Q: What is the target, and how does the starting design sit on it?

The target, a bacterial bifunctional nuclease family protein or one domain of it, is: MKQAEVIGILLDENSKVPIVVLKTLEDNMQLPIWIGPVEAMAIQNALDNVEPARPMTHDLIKEILFGLDVKVERVVITSLTDNTFYANLVLNSKGNEVIIDSRPSDAIAIALRTNSPIFIKEEVFETLKKEMDPDKRLSDYLDSLSPEDFGKYKM

The starting design, a 66-residue minibinder, is: SSAEIMYYQLMMFLQPLAEMADPKTKKVIDRTMQRLEDKFAKGITEQDVESIFERFKREIREVENQ

Predicted starting complex, target first:
């Protein structure tokens, strides 16, 4: 697994859909993920270290985990299937590992609030490599593309 | 901005490609990523991304036709 950090949030001006960008620490590989606006705001608030006047959902989740003495050990972006990223929250409850399926956006928002590391599995990068290894010459594959044809990957 | 999004999408495509490419192709990909990074630091435009991508396609074709 490669550890990653959140670079920031962008807005896709055409679709109005926010994008969170991850960057791997080891080799600076960049991974844009299209996310929902509520989750984007939650991530941005955590990046800005904003304490909301009213508890937000992801802050409430953190408080629940803290109140139950459950630690967020790590977040893992586990796979890319049908242009959708999948993630796990890896929890520790009294020495027991608990793995929760999560949208990457929610997992990232929680990881930032709990100061937990974010990882990307090698499988994600292997999937991306397979998509770029066509049966034909690379130049022929590239000639079929325009900037608009690069895929969008969802939470 | 649209240009920044195009930058991240193209970088996400190029980075794994560089890892699997032969040495000559990898050099073209690395140069392309460097051109993108340099423009990004200075305020990249959609025209910059399109121009760099068109240059990339041409350079790959040249390497393949050697």
């Amino acid at each position: 697994m490669k550890q990653a950090e959140v670079i920031g949030i962008l807005l896709d001006e055409n679709s109005k859909v926010p994008i969170v960008v991850l960057k791997t620490l080891e080799d600076n590989m960049q991974l844009p993920i299209w996310i929902g606006p509520v989750e984007a705001m939650a991530i941005q608030n955590a990046l800005d270290n904003v304490e909301p006047a009213r508890p937000m959902t992801h802050d409430l989740i953190k408080e629940i985990l803290f109140g139950l003495d459950v630690k967020v050990e790590r977040v893992v972006i586990t796979s890319l299937t049908d242009n959708t990223f999948y993630a796990n929250l890896v929890l520790n409850s009294k020495g027991n590992e608990v793995i929760i399926d999560s949208r990457p956006s929610d997992a990232i928002a929680i990881a930032l609030r709990t100061n937990s590391p974010i990882f990307i599995k090698e499988e994600v990068f292997e999937t991306l490599k397979k998509e770029m290894d066509p049966d034909k010459r690379l130049s022929d594959y590239l000639d079929s593309l325009s900037p608009e044809d690069f895929g969008k990957y969802k939470m | 901005s649209s240009a920044e999004i195009m930058y991240y999408q193209l970088m996400m495509f190029l980075q794994p490609l560089a890892e699997m490419a032969d040495p000559k192709t990898k050099k073209v990909i690395d140069r392309t990523m460097q051109r993108l990074e340099d423009k990004f630091a200075k305020g990249i435009t959609e025209q910059d991304v399109e121009s760099i991508f068109e240059r990339f396609k041409r350079e790959i074709r040249e390497v393949e036709n050697q």

A: The structures and binding effects described here are computed predictions, not experimental measurements. The binder uses its first and third helices. On the first, Y8 lies against the target's strands around V21 and P32, while F13 meets target Y141, L142 and F150. On the third, F53 and I60 cover target L142, and R61 and E64 form salt bridges with target D143 and R137. Each design is compared with the incumbent, the best one so far.

Q: What does F to L at position 13 do?

A: The predicted effect is positive, and this design becomes the incumbent. F13 touches target Y141, L142 and F150, whereas the smaller leucine retains only Y141. The contacts do not explain the gain.

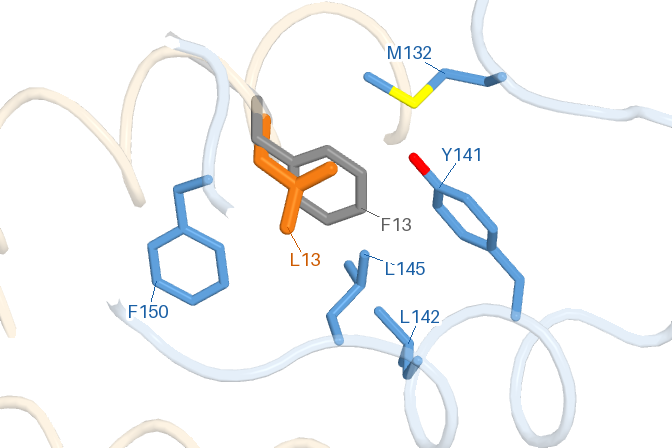
F to L at position 13, with the old side chain gray, the new one orange, and target residues including Y141, L142 and F150 blue. In every panel, a dashed line is a polar contact in that particular model; the text follows the consensus of the predictions, so the two can differ.

Q: And Y to T at position 8?

A: It scores far below the incumbent. The tyrosine spans target L10, V21, Q30 and P32, and with threonine the binder cannot be placed reliably. A short side chain probably leaves too much of this strand surface uncovered.

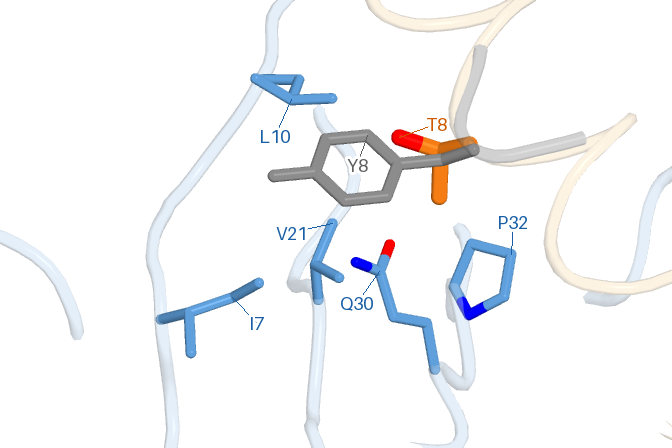
Y to T at position 8, beside target L10, V21, Q30 and P32.

Q: What about Q to T at position 9, L to F at 13 and V to I at 63 together?

A: The predicted effect is negative. T9 still touches target F150 but gives up glutamine's contact with W34 and its hydrogen bond to the F150 backbone. F13 reaches target M132, Y141, L142 and L145, and position 63 stays clear of the target. Binder L10 and F53 also lose F150. A looser hold there may be the cost, though no single mutation can be blamed.

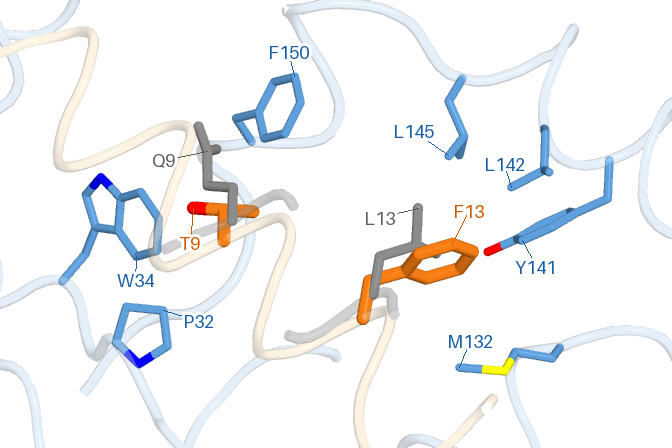
Q to T at position 9 and L to F at 13, with target W34, Y141, L142 and F150.

Q: How does L to P at position 13 fare, with D to F at 30 and R to K at 35?

A: This design scores below the incumbent. L13 touches target Y141, while D30 and R35, on the second helix, have no lasting contact. The variant's placement is too uncertain to read. Proline may disrupt the first helix, but its effect is not isolated.

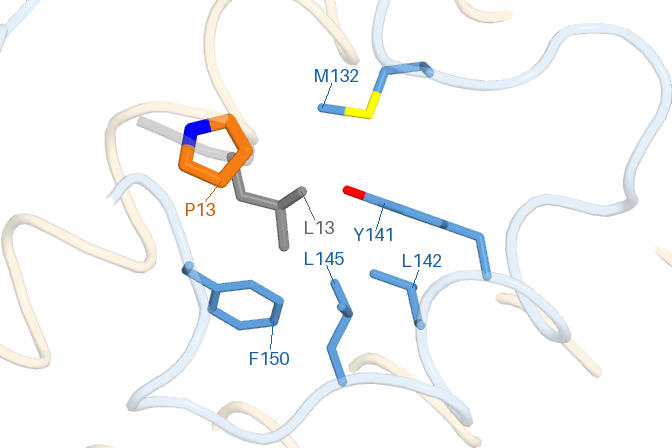
L to P at position 13, near target M132, Y141 and F150.

Q: What happens with I to V at position 60?

A: The predicted effect is neutral, so the incumbent stays. Valine meets the same target residues, L138, S139 and L142, suggesting that isoleucine's extra carbon is dispensable.

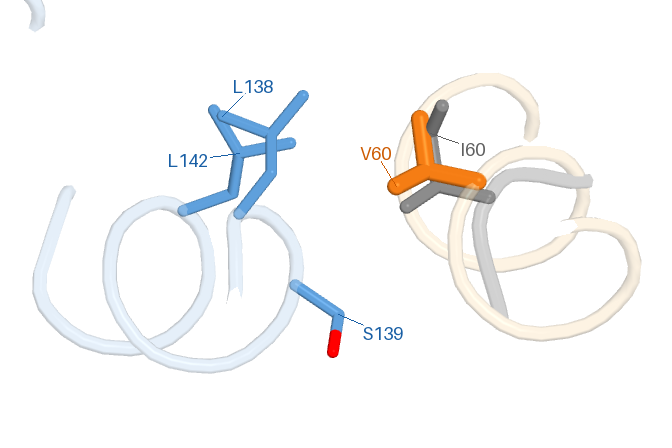
I to V at position 60, facing target L138, S139 and L142.

Q: And E to Y at position 64?

A: The predicted effect is strongly negative. The glutamate forms a salt bridge with target R137 and hydrogen bonds with the S139 side chain and the backbone of L138 and S139. With tyrosine, no dependable binding arrangement emerges. A neutral ring presumably cannot replace a carboxylate that accepts hydrogen bonds at the start of a target helix.

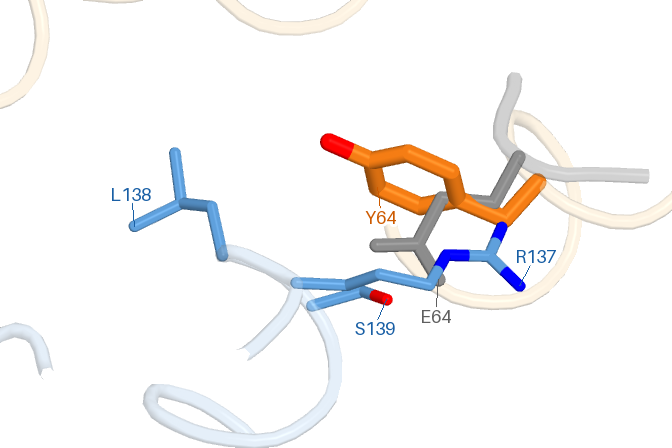
E to Y at position 64, alongside target R137, L138 and S139.

Q: What comes of P to L at position 16?

A: It scores above the incumbent and takes its place. Proline touches target L128 and K129; leucine keeps both and adds M29, F125 and M132. Binder M12 gains target L31, although Y8, M12 and L13 each shed a contact. Leucine probably fills this hydrophobic hollow better, and it restores a backbone hydrogen-bond donor to the helix.

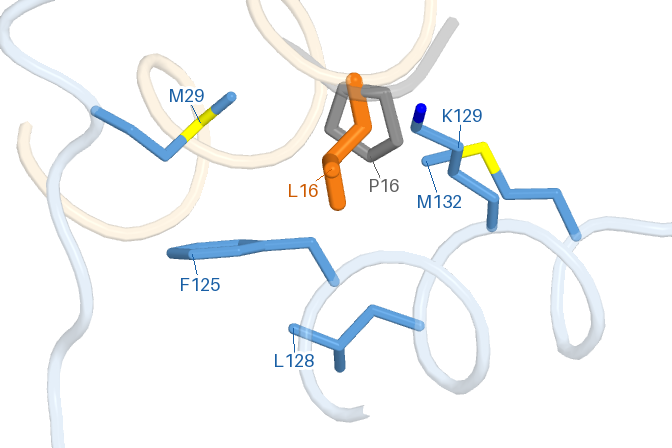
P to L at position 16, among target M29, F125, L128, K129 and M132.

Q: What about Q to T at position 9, L to M at 10 and L to F at 13?

A: The predicted effect is positive, and all three are carried forward. T9 keeps target W34, F150 and the backbone hydrogen bond, and adds P32. M10 touches F150, as leucine does. F13 extends leucine's contacts with target M132 and F150 to Y141, L142 and L145, and binder I5 gains G151. T9 and F13 also appear in the earlier design that scores lower, but here they accompany L16 and M10 and lack I63. Their value seems to depend on context, and none earns the credit alone.

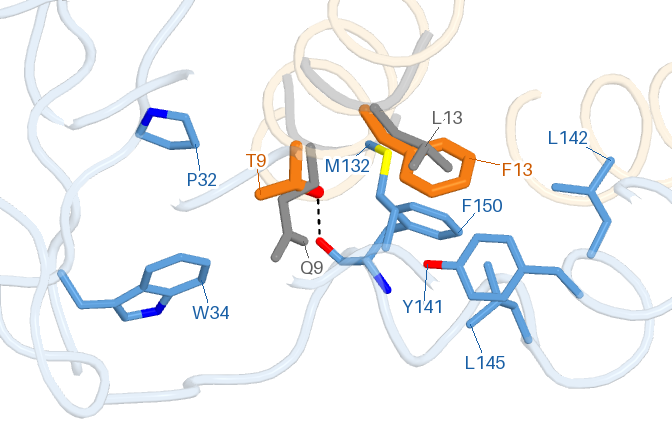
Q to T at position 9 and L to F at 13, with target P32, W34, L142 and F150.

Q: Does A to S at position 21 matter?

A: It scores about level with the incumbent, which stays. Neither residue engages the target from this loop, so the added hydroxyl has no evident partner there.

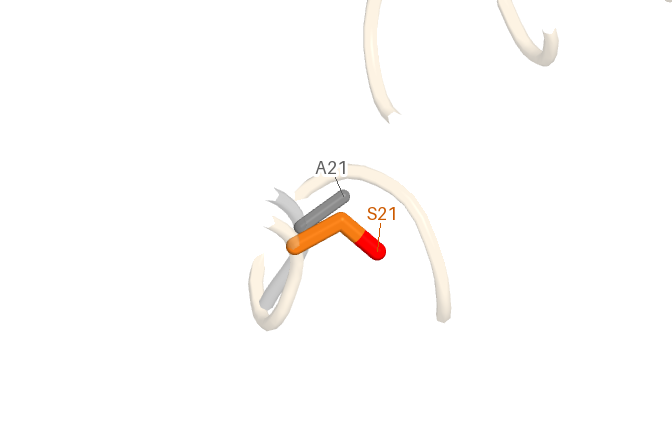
A to S at position 21, with no target residue close enough to draw.

Q: And F to L at position 40?

A: The predicted effect is essentially nil, and the mutation is not kept. This second-helix position is away from the interface, and the binder appears to tolerate the smaller hydrophobic residue.

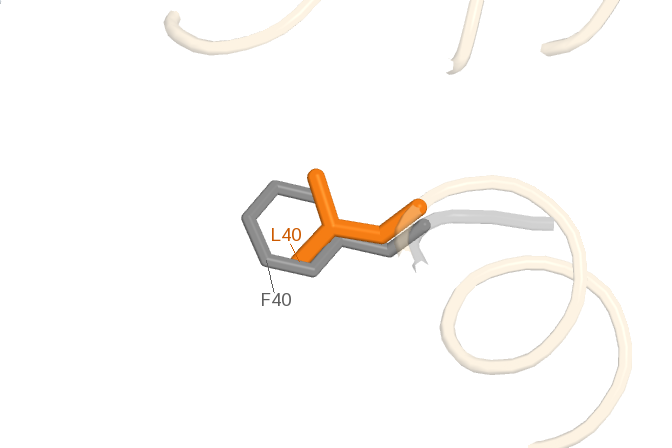
F to L at position 40, with no target residue near enough to show.

Q: How does Y to E at position 8 do?

A: It lands far below the incumbent. Tyrosine here covers target I7, L10, V21 and Q30, and the glutamate variant has no trustworthy placement. Putting a charge on this largely hydrophobic patch is probably costly, as is losing the ring.

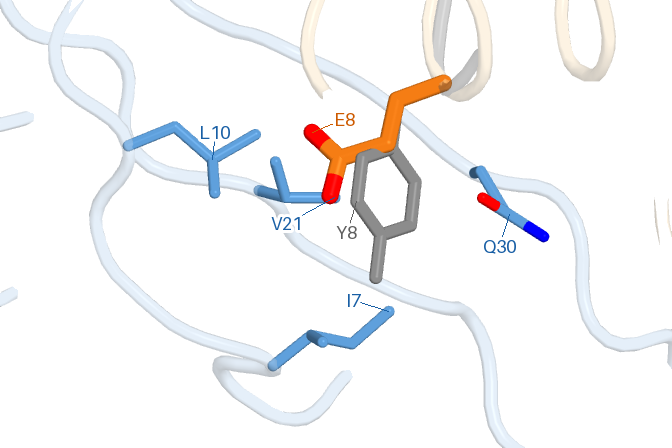
Y to E at position 8, overlaid on the incumbent's pose beside target I7, L10, V21 and Q30.

Q: What about L to V at position 17?

A: The predicted effect is negative. Leucine bridges target M132 and L138, but valine touches only L138. A new hydrogen bond from the backbone of binder S2 to target E13 apparently does not compensate.

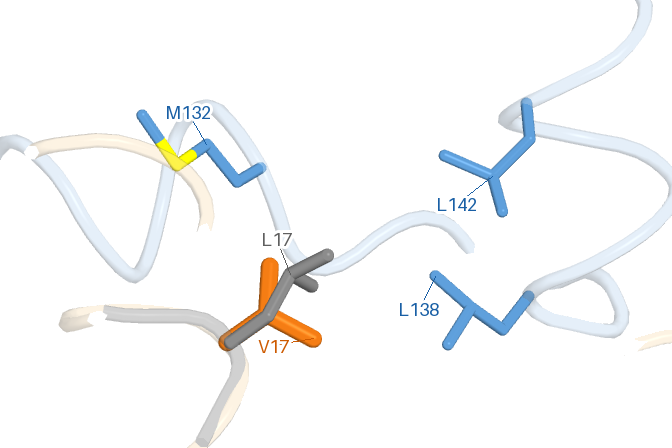
L to V at position 17, near target M132, L138 and L142.

Q: And F to Y at position 13?

A: This one scores below the incumbent. Tyrosine keeps target M132 and F150 but loses Y141, L142 and L145. Binder I5, M6 and T9 lose contacts too. The hydroxyl may fit poorly in this hydrophobic site, displacing the ring and nudging the helix.

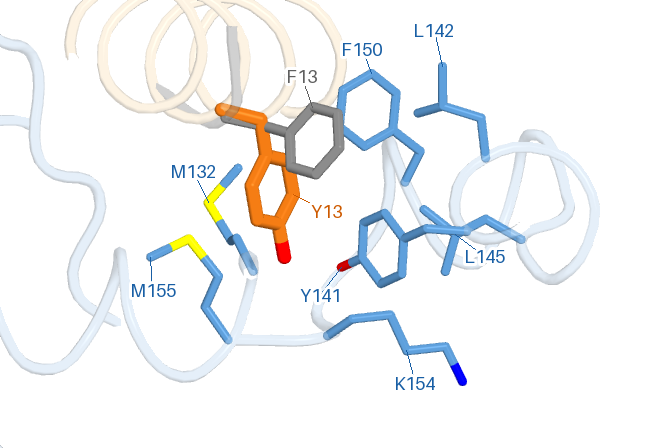
F to Y at position 13, among target M132, Y141, L142, L145 and F150.

Q: What does L to H at position 17 do?

A: Its predicted effect is negative. Histidine touches target M132 and hydrogen bonds to its backbone, but loses L138, while binder I5 loses G151. The polar bond seems a poor trade for hydrophobic contact.

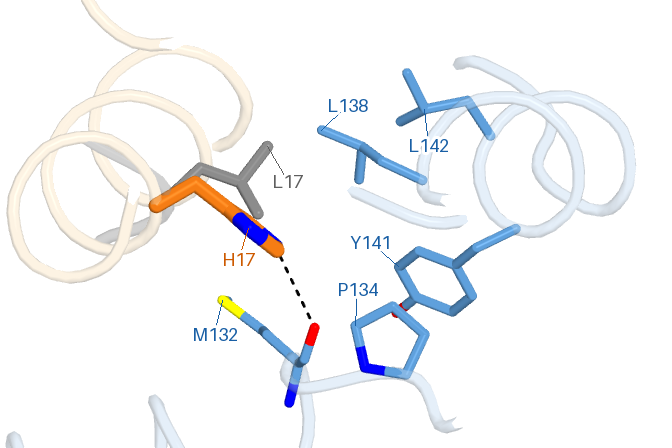
L to H at position 17, near target M132, P134 and L138.

Q: And L to I at the same position?

A: The design scores far below the incumbent. Like valine, isoleucine keeps target L138 and loses M132. Both branch close to the backbone, which may prevent the reach that leucine has and suits a helix less well. The contacts do not explain why isoleucine's penalty is larger.

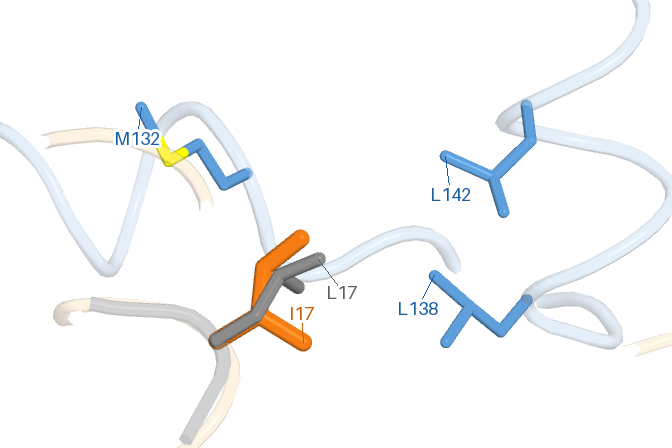
L to I at position 17, near target M132, L138 and L142.

Q: How about Y to L at position 8?

A: The predicted effect is negative, though less so than with threonine or glutamate. Leucine keeps target V21 and Q30 and picks up P32, but misses I7 and L10. Binder Q15 and M20 gain contacts, while E4, T9 and M12 lose some. Hydrophobicity seems to preserve the placement, with tyrosine's breadth needed to cover the whole patch.

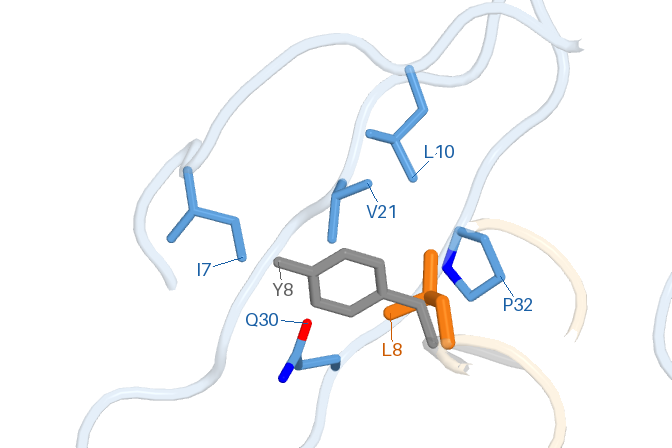
Y to L at position 8, with target I7, L10, V21, Q30 and P32.

Q: What happens with N to Y at position 65?

A: It scores about the same as the incumbent and is not adopted. Asparagine hydrogen bonds to target R137, which tyrosine only grazes, and binder M20 gains M132. That bond at the helix end appears to contribute little.

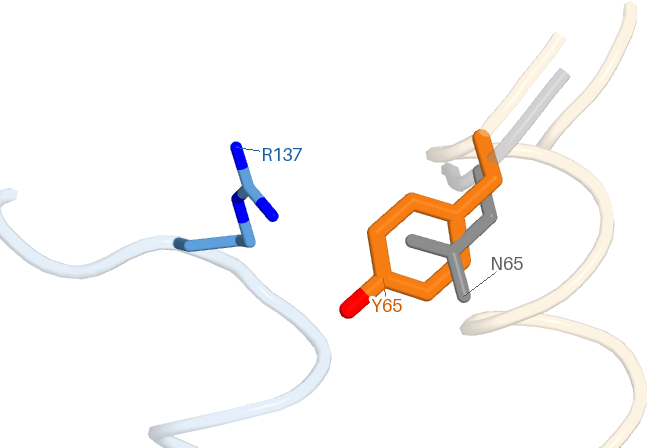
N to Y at position 65, beside target R137.

Q: And M to W at position 6?

A: The predicted effect is negative. Both residues touch target P147, but with tryptophan, binder I5 loses G151, E50 loses P147, and T9 loses its hydrogen bond to the F150 backbone. The bulky ring probably pushes this stretch of the target away.

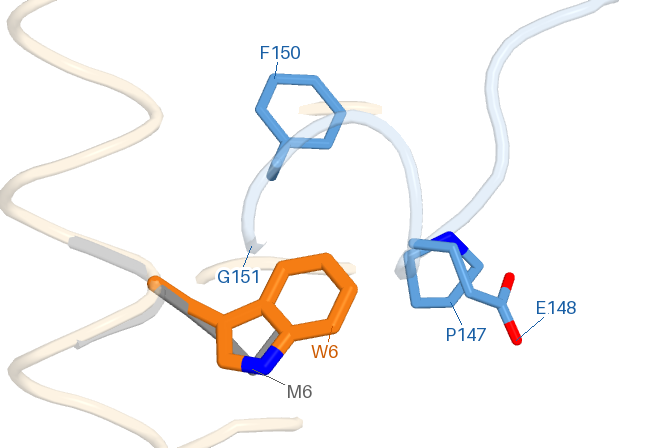
M to W at position 6, near target P147, E148, F150 and G151.

Q: What about F to L at position 13, R to F at 61 and E to D at 64?

A: Together they score far below the incumbent. L13 keeps target M132 and F150 but drops Y141, L142 and L145. F61 touches target S139 and forfeits the salt bridge with D143. The shorter D64 retains the hydrogen bonds to L138 and S139, but meets R137 through its own backbone instead of a salt bridge. Lost charge pairing and reduced packing could both contribute.

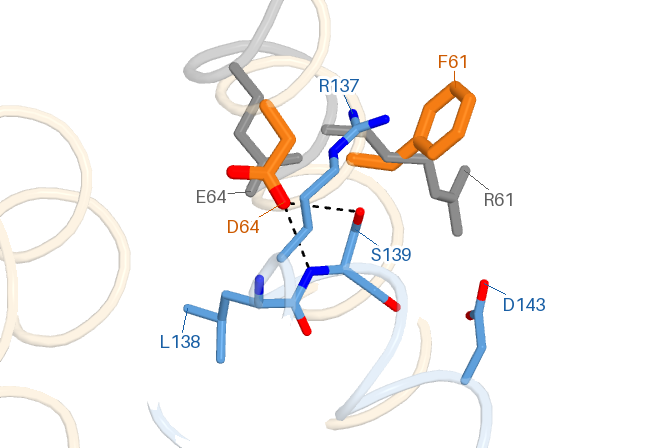
E to D at position 64 and R to F at 61, with target R137, L138, S139 and D143.

Q: Which design is best overall?

A: It is the one with Q to T at position 9, L to M at 10 and P to L at 16, and with phenylalanine back at 13. It scores far above the starting design, and its interface is predicted with confidence.

Its sequence is: SSAEIMYYTMMMFLQLLAEMADPKTKKVIDRTMQRLEDKFAKGITEQDVESIFERFKREIREVENQ

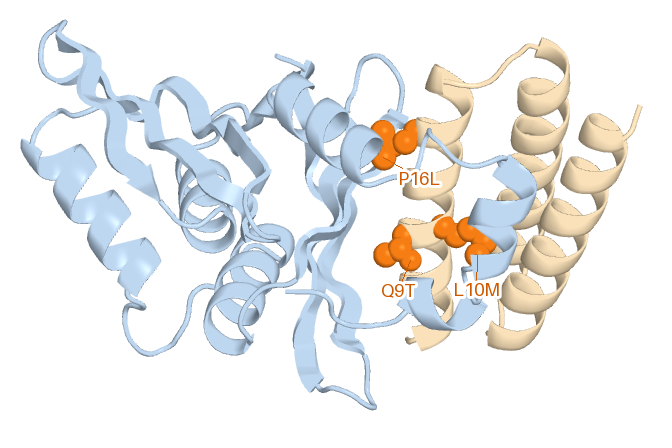
The final complex, with the target pale blue, the binder pale orange, and side chains that differ from the start as orange spheres.

Q: What does this target want from a binder?

A: The predictions favor a first helix with closely fitted, largely hydrophobic side chains: tyrosine at position 8 across the target's strands, leucine at 16 in the hollow by target F125 and L128, and leucine at 17 bridging M132 and L138. Phenylalanine suits position 13 alongside T9, M10 and L16, although leucine is preferred in the starting context. On the third helix, they favor glutamate at 64 for target R137 and the S139 region. Arginine at 61, opposite D143, looks worth keeping, though it is never changed alone.

Positions 21, 40, 60 and 65 tolerate the substitutions tried. The predictions argue against smaller or charged residues at 8, tryptophan at 6, tyrosine at 13 or 64, and valine, isoleucine or histidine at 17.